A binder for this site on the Arm DNA-binding domain-containing protein from Bacteroidota faced a mixed surface. Greasy side chains from a helix and the neighboring strands lay among lysines and arginines, so the problem was to cover nonpolar patches while accommodating positive charge.

Target sequence: MKTQNCTFGVIFYLKKQKTTAEGKAPIYARVTADGKCTEISVKRSVAVSGWDAKKGLAKGSCEETAGLNRFLARFKAKIIAPTKNWYCREVR

Starting minibinder, 89 residues: SNESEEEESSEESEKKLERGLDMLARLFKKMREKGIKVNPATILLKLLKLIGNGNYDPSAWASVDISPEYREGFIEALREARKEVEAAQ

Modelled complex:
Amino acid sequence: MKTQNCTFGVIFYLKKQKTTAEGKAPIYARVTADGKCTEISVKRSVAVSGWDAKKGLAKGSCEETAGLNRFLARFKAKIIAPTKNWYCREVR
Amino acid sequence: SNESEEEESSEESEKKLERGLDMLARLFKKMREKGIKVNPATILLKLLKLIGNGNYDPSAWASVDISPEYREGFIEALREARKEVEAAQ
């Protein structure tokens, strides 16, 4: 059982307490690494009704939603890829 | 100087965020090339906080906690990464 050696993750969520009158909430990323975490705004908002909290992605297939999900995927990749060789290579 | 209304559009905010992530990726690449042996998670989280605040001040980025033996190499990596991002603008 691997105990915390590769606990690195990025999840996206809404700060629902900041929901606007239009029903949009800002998207934040929670980045967890080595038992610590930080949260940052990704500078995008989305309708709460259009968010899949389970997957951490926007629902639907319209062009705006697809663009947002591509941006989120790029955000995650830019964080994970640079550390992959160092973090996930730590076998021993 | 002209003081235009500061309209931080979602496009402008996105560009700043992307620039910060680009600098982060280049920095880690430079650190790896220089053989800097630190857990990148600590540096990653601190720099992500700065990026989220739109803070690209070299002094702030240079202030991340890193072993003294790697300090000079880290500062050089940071300077080079910043130069590369600025050249791409």

The binder met the target mainly through its first two helices. Each candidate carried substitutions in the parent, the best design up to that point, and was compared with it. All structures and changes in binding came from computation, not experiment.

## Candidate 1: positions 25 and 40

With A25→V/P40→R, the binder was predicted to bind more tightly. In helix 1, alanine had only grazed target P82, whereas the larger valine packed against target K78, which also gained a salt bridge from binder D22. In helix 2, R40 kept proline's contact with target W86 but lost T83. Either substitution could have supplied the gain, and both were carried forward.

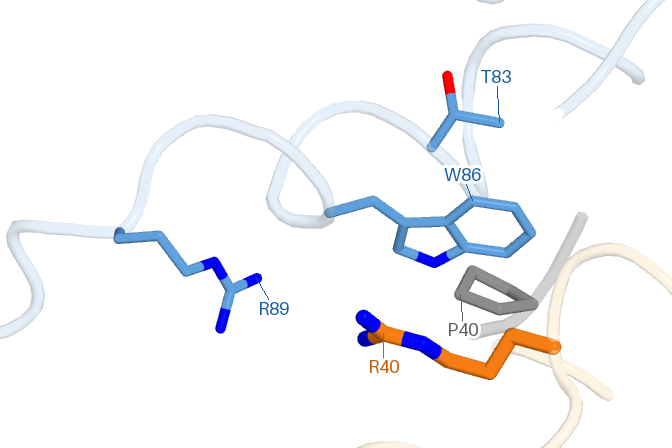
P40→R near target T83, W86 and R89, with the old side chain gray, the new one orange and target residues blue. Each close-up shows one of several predicted models, with close polar atoms joined by dashes; the discussion ignores those that don't recur across predictions.

## Candidate 2: positions 32 and 45

R32→L/L45→N weakened predicted binding. L32, in helix 1, picked up target W86. In helix 2, however, L45 had spread across target V31, A33, K36, C37 and T38, and asparagine offered just a hydrogen bond to T38, probably a poor trade.

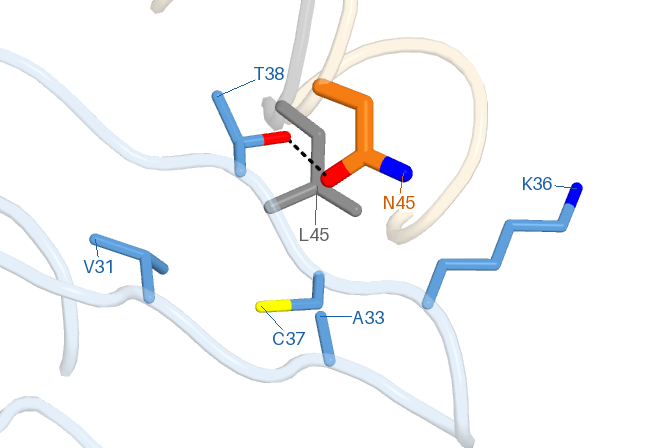
L45→N beside target V31, A33, K36, C37 and T38.

## Candidate 3: positions 22 and 45

The D22→E/L45→S candidate was predicted to bind much more weakly. Serine also exchanged leucine's broad packing for a hydrogen bond to target T38. In helix 1, E22 retained the negative charge but lost the salt bridge to target K78, so both positions may have contributed.

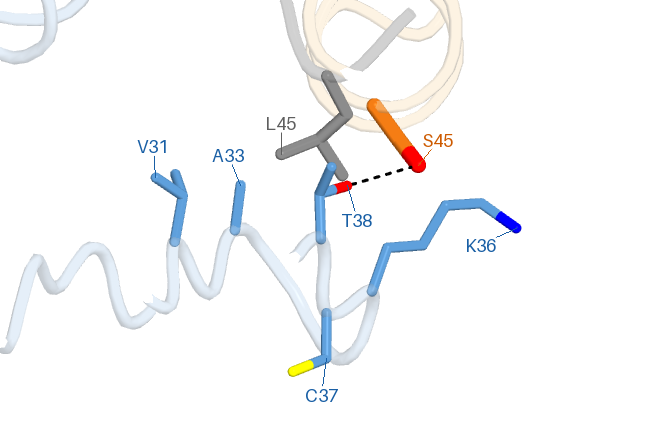
L45→S with target V31, A33, K36, C37 and T38.

## Candidate 4: positions 28 and 45

Predicted binding fell sharply with F28→H/L45→K. Histidine preserved helix 1's contacts with target P82 and W86 and added N85, but K45 hardly reached target T38. Every polar replacement for L45 had given up its packing, suggesting that this strand surface suited a hydrophobic side chain.

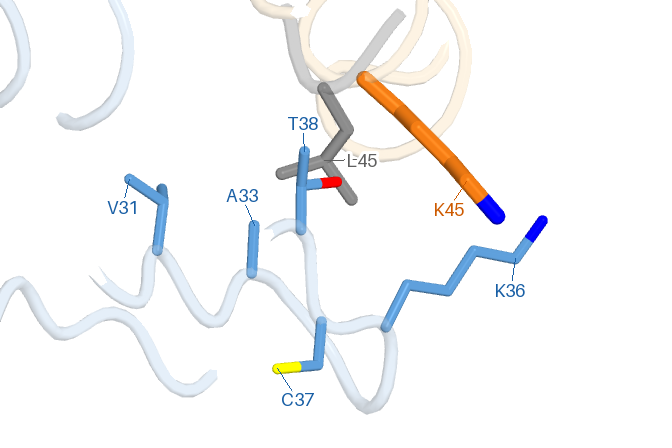
L45→K against target V31, A33, K36, C37 and T38.

## Candidate 5: positions 21 and 40

L21→I/R40→M was predicted to bind about as tightly as the parent, which was retained. I21, in helix 1, still lay against target F75 and K78, and M40 against target W86. The binder shifted, losing salt bridges to target R74 and K78 while gaining packing on I40 and I79, changes that may have offset each other.

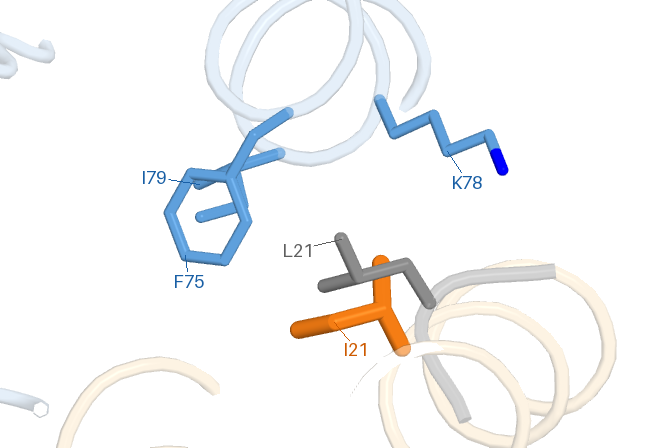
L21→I near target F75, K78 and I79.

## Candidate 6: positions 44 and 48

For L44→F/L48→R, the prediction was much weaker binding. The binder shifted, and F44 left target F8 and W86 for V31, T38 and I79. R48 kept target I40 but lost leucine's contacts with V31 and I79. Adding bulk and charge to this face of helix 2 probably disrupted its hydrophobic fit.

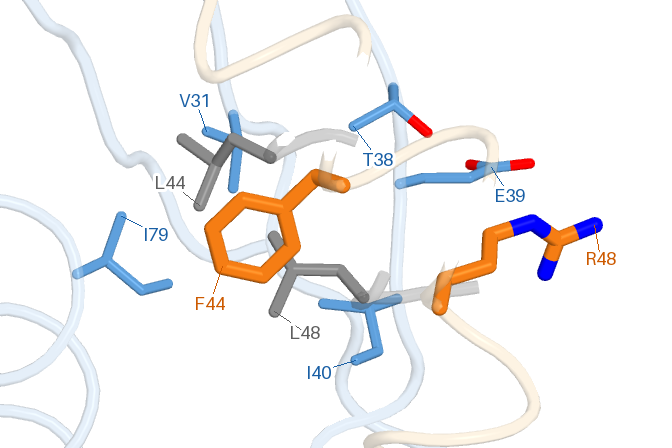
L44→F/L48→R near target V31, T38, E39, I40 and I79, with the old binder laid onto the new pose.

## Candidate 7: positions 13 and 25

S13→K/V25→I was predicted to bind more tightly and became the parent. In helix 1, K13 packed against target K43 much as serine had. Isoleucine, a carbon larger than valine, extended from target K78 to A81 and P82. That added coverage was the likelier explanation, although neither substitution was tested alone.

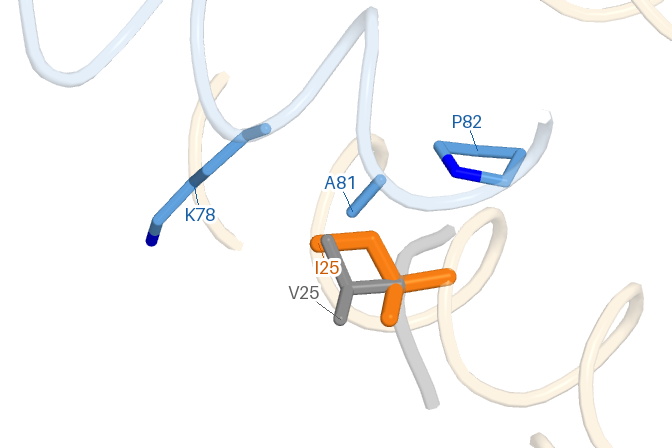
V25→I beside target K78, A81 and P82.

## Candidate 8: positions 9 and 79

S9→D/R79→K came out with weaker predicted binding. Neither the loop position 9 nor position 79 in helix 4 touched the target consistently, before or after. Binder A41 lost target D34, but the contacts offered no clear explanation.

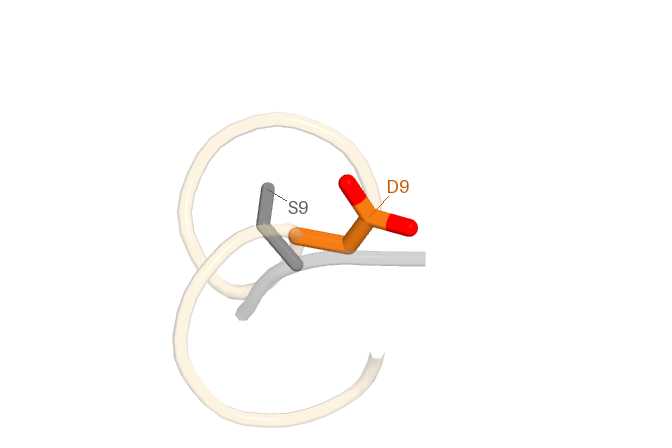
S9→D, with no target residue close enough to be drawn.

## Candidate 9: positions 7 and 42

Predicted binding was essentially unchanged by E7→D/T42→H, and the parent stayed. Loop position 7 had no lasting target contact in either form. In helix 2, histidine lost threonine's hydrogen bond to target K36, hinting that this bond was dispensable.

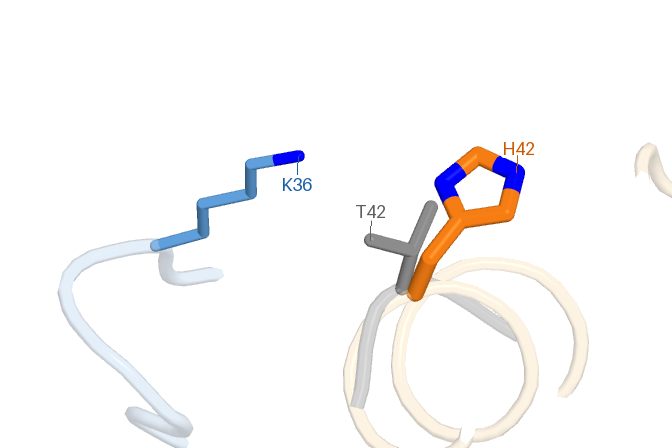
T42→H next to target K36.

## Candidate 10: positions 14 and 66

The binder with E14→K/I66→V was predicted to bind more weakly. In helix 1, E14 had formed a salt bridge with target R44 and packed against F71. Lysine lost both and put a positive charge beside that arginine, a plausible source of repulsion. Loop position 66 made no regular target contact either way.

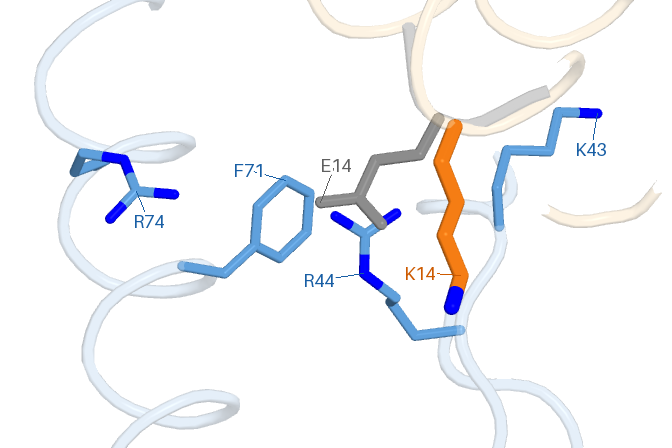
E14→K among target K43, R44, F71 and R74.

## Candidate 11: positions 21 and 40

L21→V/R40→K lowered the predicted affinity. V21 still met target F75 and K78, though with a smaller side chain. K40 stayed against target W86 but lacked the hydrogen bond that R40 made to its backbone in this parent. Binder I25 and L44 also lost some packing, so the cost may have been spread around.

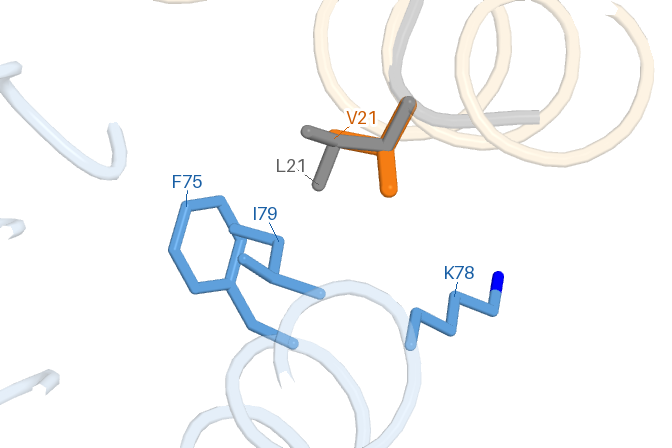
L21→V near target F75, K78 and I79.

## Candidate 12: positions 32 and 48

R32→T/L48→W was predicted to bind far more weakly, and no reliable bound arrangement emerged. In the parent, R32 had rested on target N85, and L48 on target V31 and I79. Tryptophan might have crowded the latter site, but without a dependable structure the cause remained uncertain.

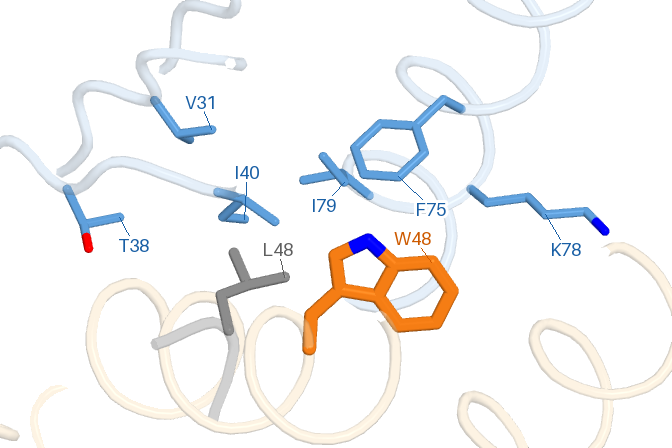
L48→W with target V31, T38, I40, F75, K78 and I79.

## Candidate 13: positions 17 and 44

A large drop in predicted binding followed L17→V/L44→E. V17, in helix 1, kept target F75 but exchanged V42 for K43. E44 retained target F8 while losing P82 and W86. A carboxylate in that nonpolar setting would probably pay heavily for shedding its water.

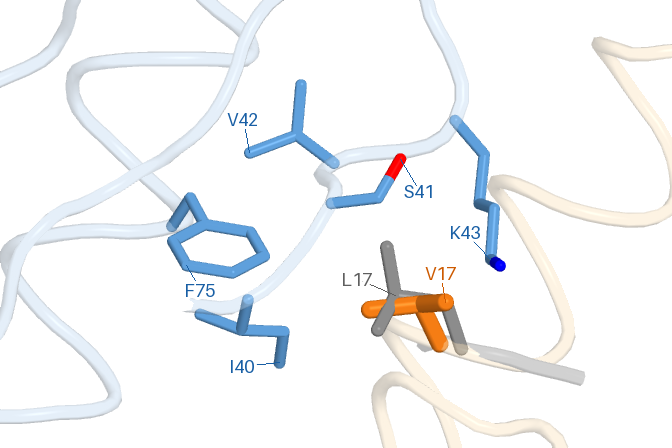
L17→V beside target I40, S41, V42, K43 and F75.

## Candidate 14: positions 24 and 41

With L24→D/A41→I, predicted binding was much weaker and the binder could not be placed with confidence. L24 in helix 1 had covered target P82, and A41 in helix 2 had sat against target A33 and D34. Charge at the former or crowding at the latter could have been responsible.

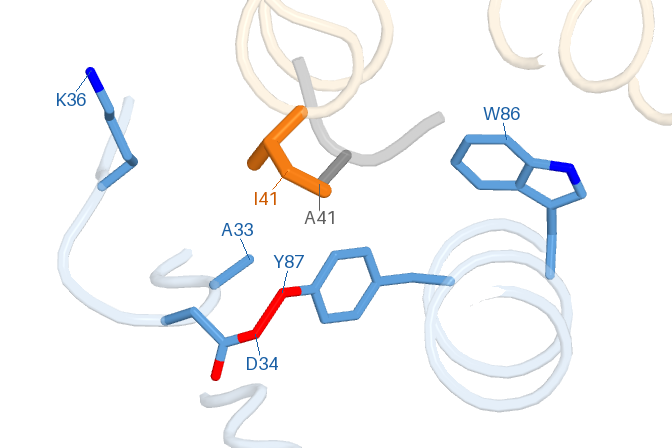
A41→I near target A33, D34, K36, W86 and Y87.

## Candidate 15: positions 40 and 48

R40→M/L48→W was predicted to bind more weakly. M40 stayed on target W86 without arginine's backbone hydrogen bond. Tryptophan found a place this time, adding target A33, T38 and I40 to V31 and I79. Meanwhile binder L44 lost target F8 and binder L45 lost target V31, suggesting that the big ring gained contacts at its neighbors' expense.

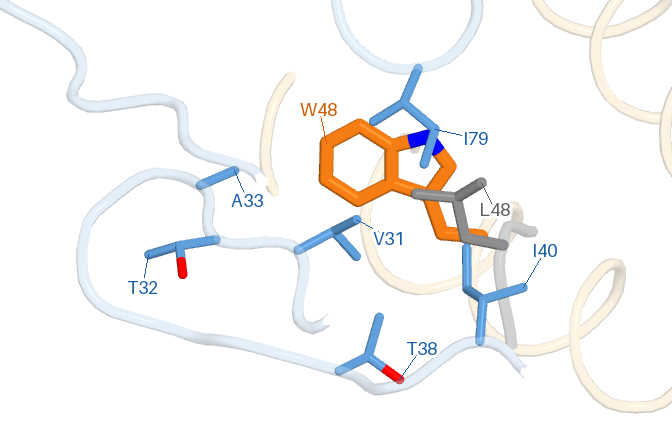
L48→W among target V31, T32, A33, T38, I40 and I79.

## Candidate 16: positions 28 and 41

F28→Y/A41→R produced much weaker predicted binding. Y28 held target W86 but lost P82. R41 reached target Y87 and hydrogen-bonded to the backbone of D34, yet brought its charge close to target K36. The binder shifted and lost salt bridges to target R44 and K78, perhaps to make room for the arginine.

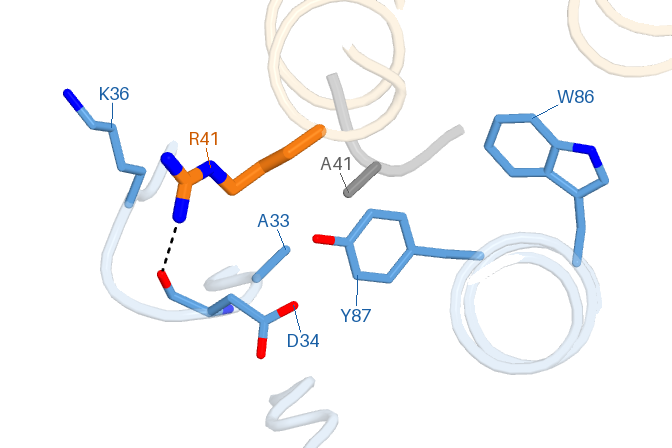
A41→R with target A33, D34, K36, W86 and Y87.

## Candidate 17: positions 25 and 48

The I25→F/L48→D candidate was predicted to bind far more weakly, with no trustworthy model of the complex. Aspartate put charge where leucine had covered target V31 and I79. Phenylalanine may also have been too bulky for isoleucine's place against target K78, A81 and P82.

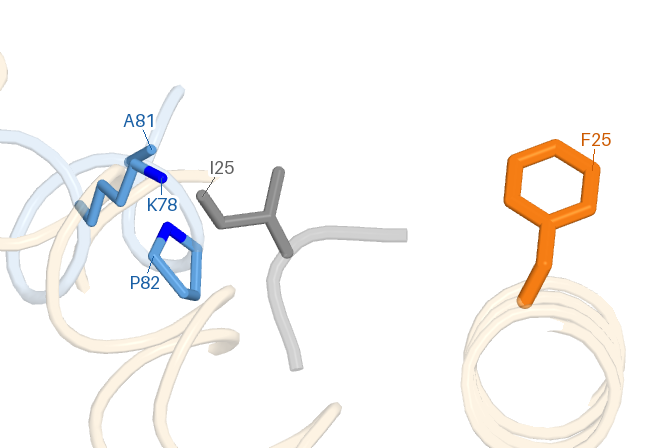
I25→F near target K78, A81 and P82, with the variant laid onto the parent's pose.

## Candidate 18: positions 25 and 71

I25→V/R71→K led to weaker predicted binding. Valine kept target K78 and P82 but no longer reached A81, and binder L44 lost target P82. Position 71, in helix 4, had no stable target contact with either side chain. This supported isoleucine at 25, though an indirect effect of K71 remained possible.

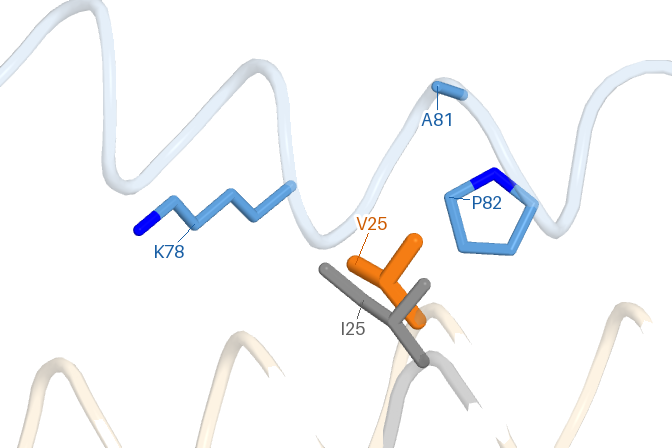
I25→V beside target K78, A81 and P82.

## The resulting design

Candidate 7 was the best overall, differing from the start by S13→K/A25→I/P40→R. It was predicted to bind much more tightly than the starting design, with a confidently modelled interface.

Final sequence: SNESEEEESSEEKEKKLERGLDMLIRLFKKMREKGIKVNRATILLKLLKLIGNGNYDPSAWASVDISPEYREGFIEALREARKEVEAAQ

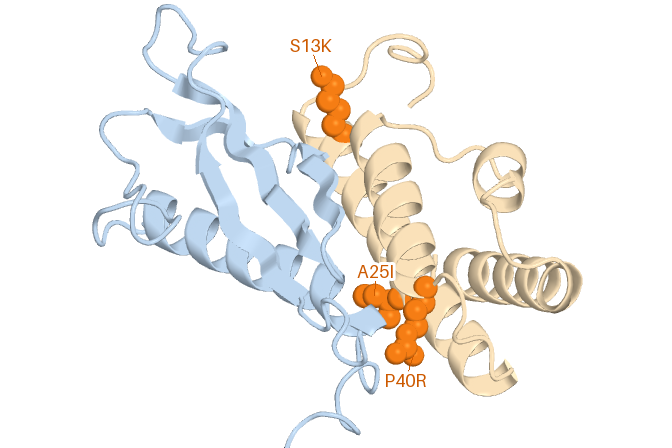
The final complex, with the target pale blue, the binder pale orange and side chains that differ from the start as orange spheres.

## What this target wants

Although substitutions always came in pairs, the predictions favored a consistent hydrophobic center. In binder helix 2, that meant L45 across the target strands, L48 on target V31 and I79, and L44 against target F8, P82 and W86, with a small alanine at binder position 41. In helix 1, binder L17 and L21 covered target F75, while binder L24, I25 and F28 gathered around target P82. Isoleucine was the favored size at 25.

Around that center, the favored design paired binder E14 with target R44, binder E18 with target R74 and K78, and binder D22 with target K78. Binder R40 supplied both packing and a backbone hydrogen bond at target W86.

The predictions argued against polar or charged replacements for the central leucines, extra bulk at binder positions 41, 44 and 48, and positive charge facing target R44. New hydrogen bonds and broader contacts did not compensate in candidates that disturbed the existing hydrophobic fit.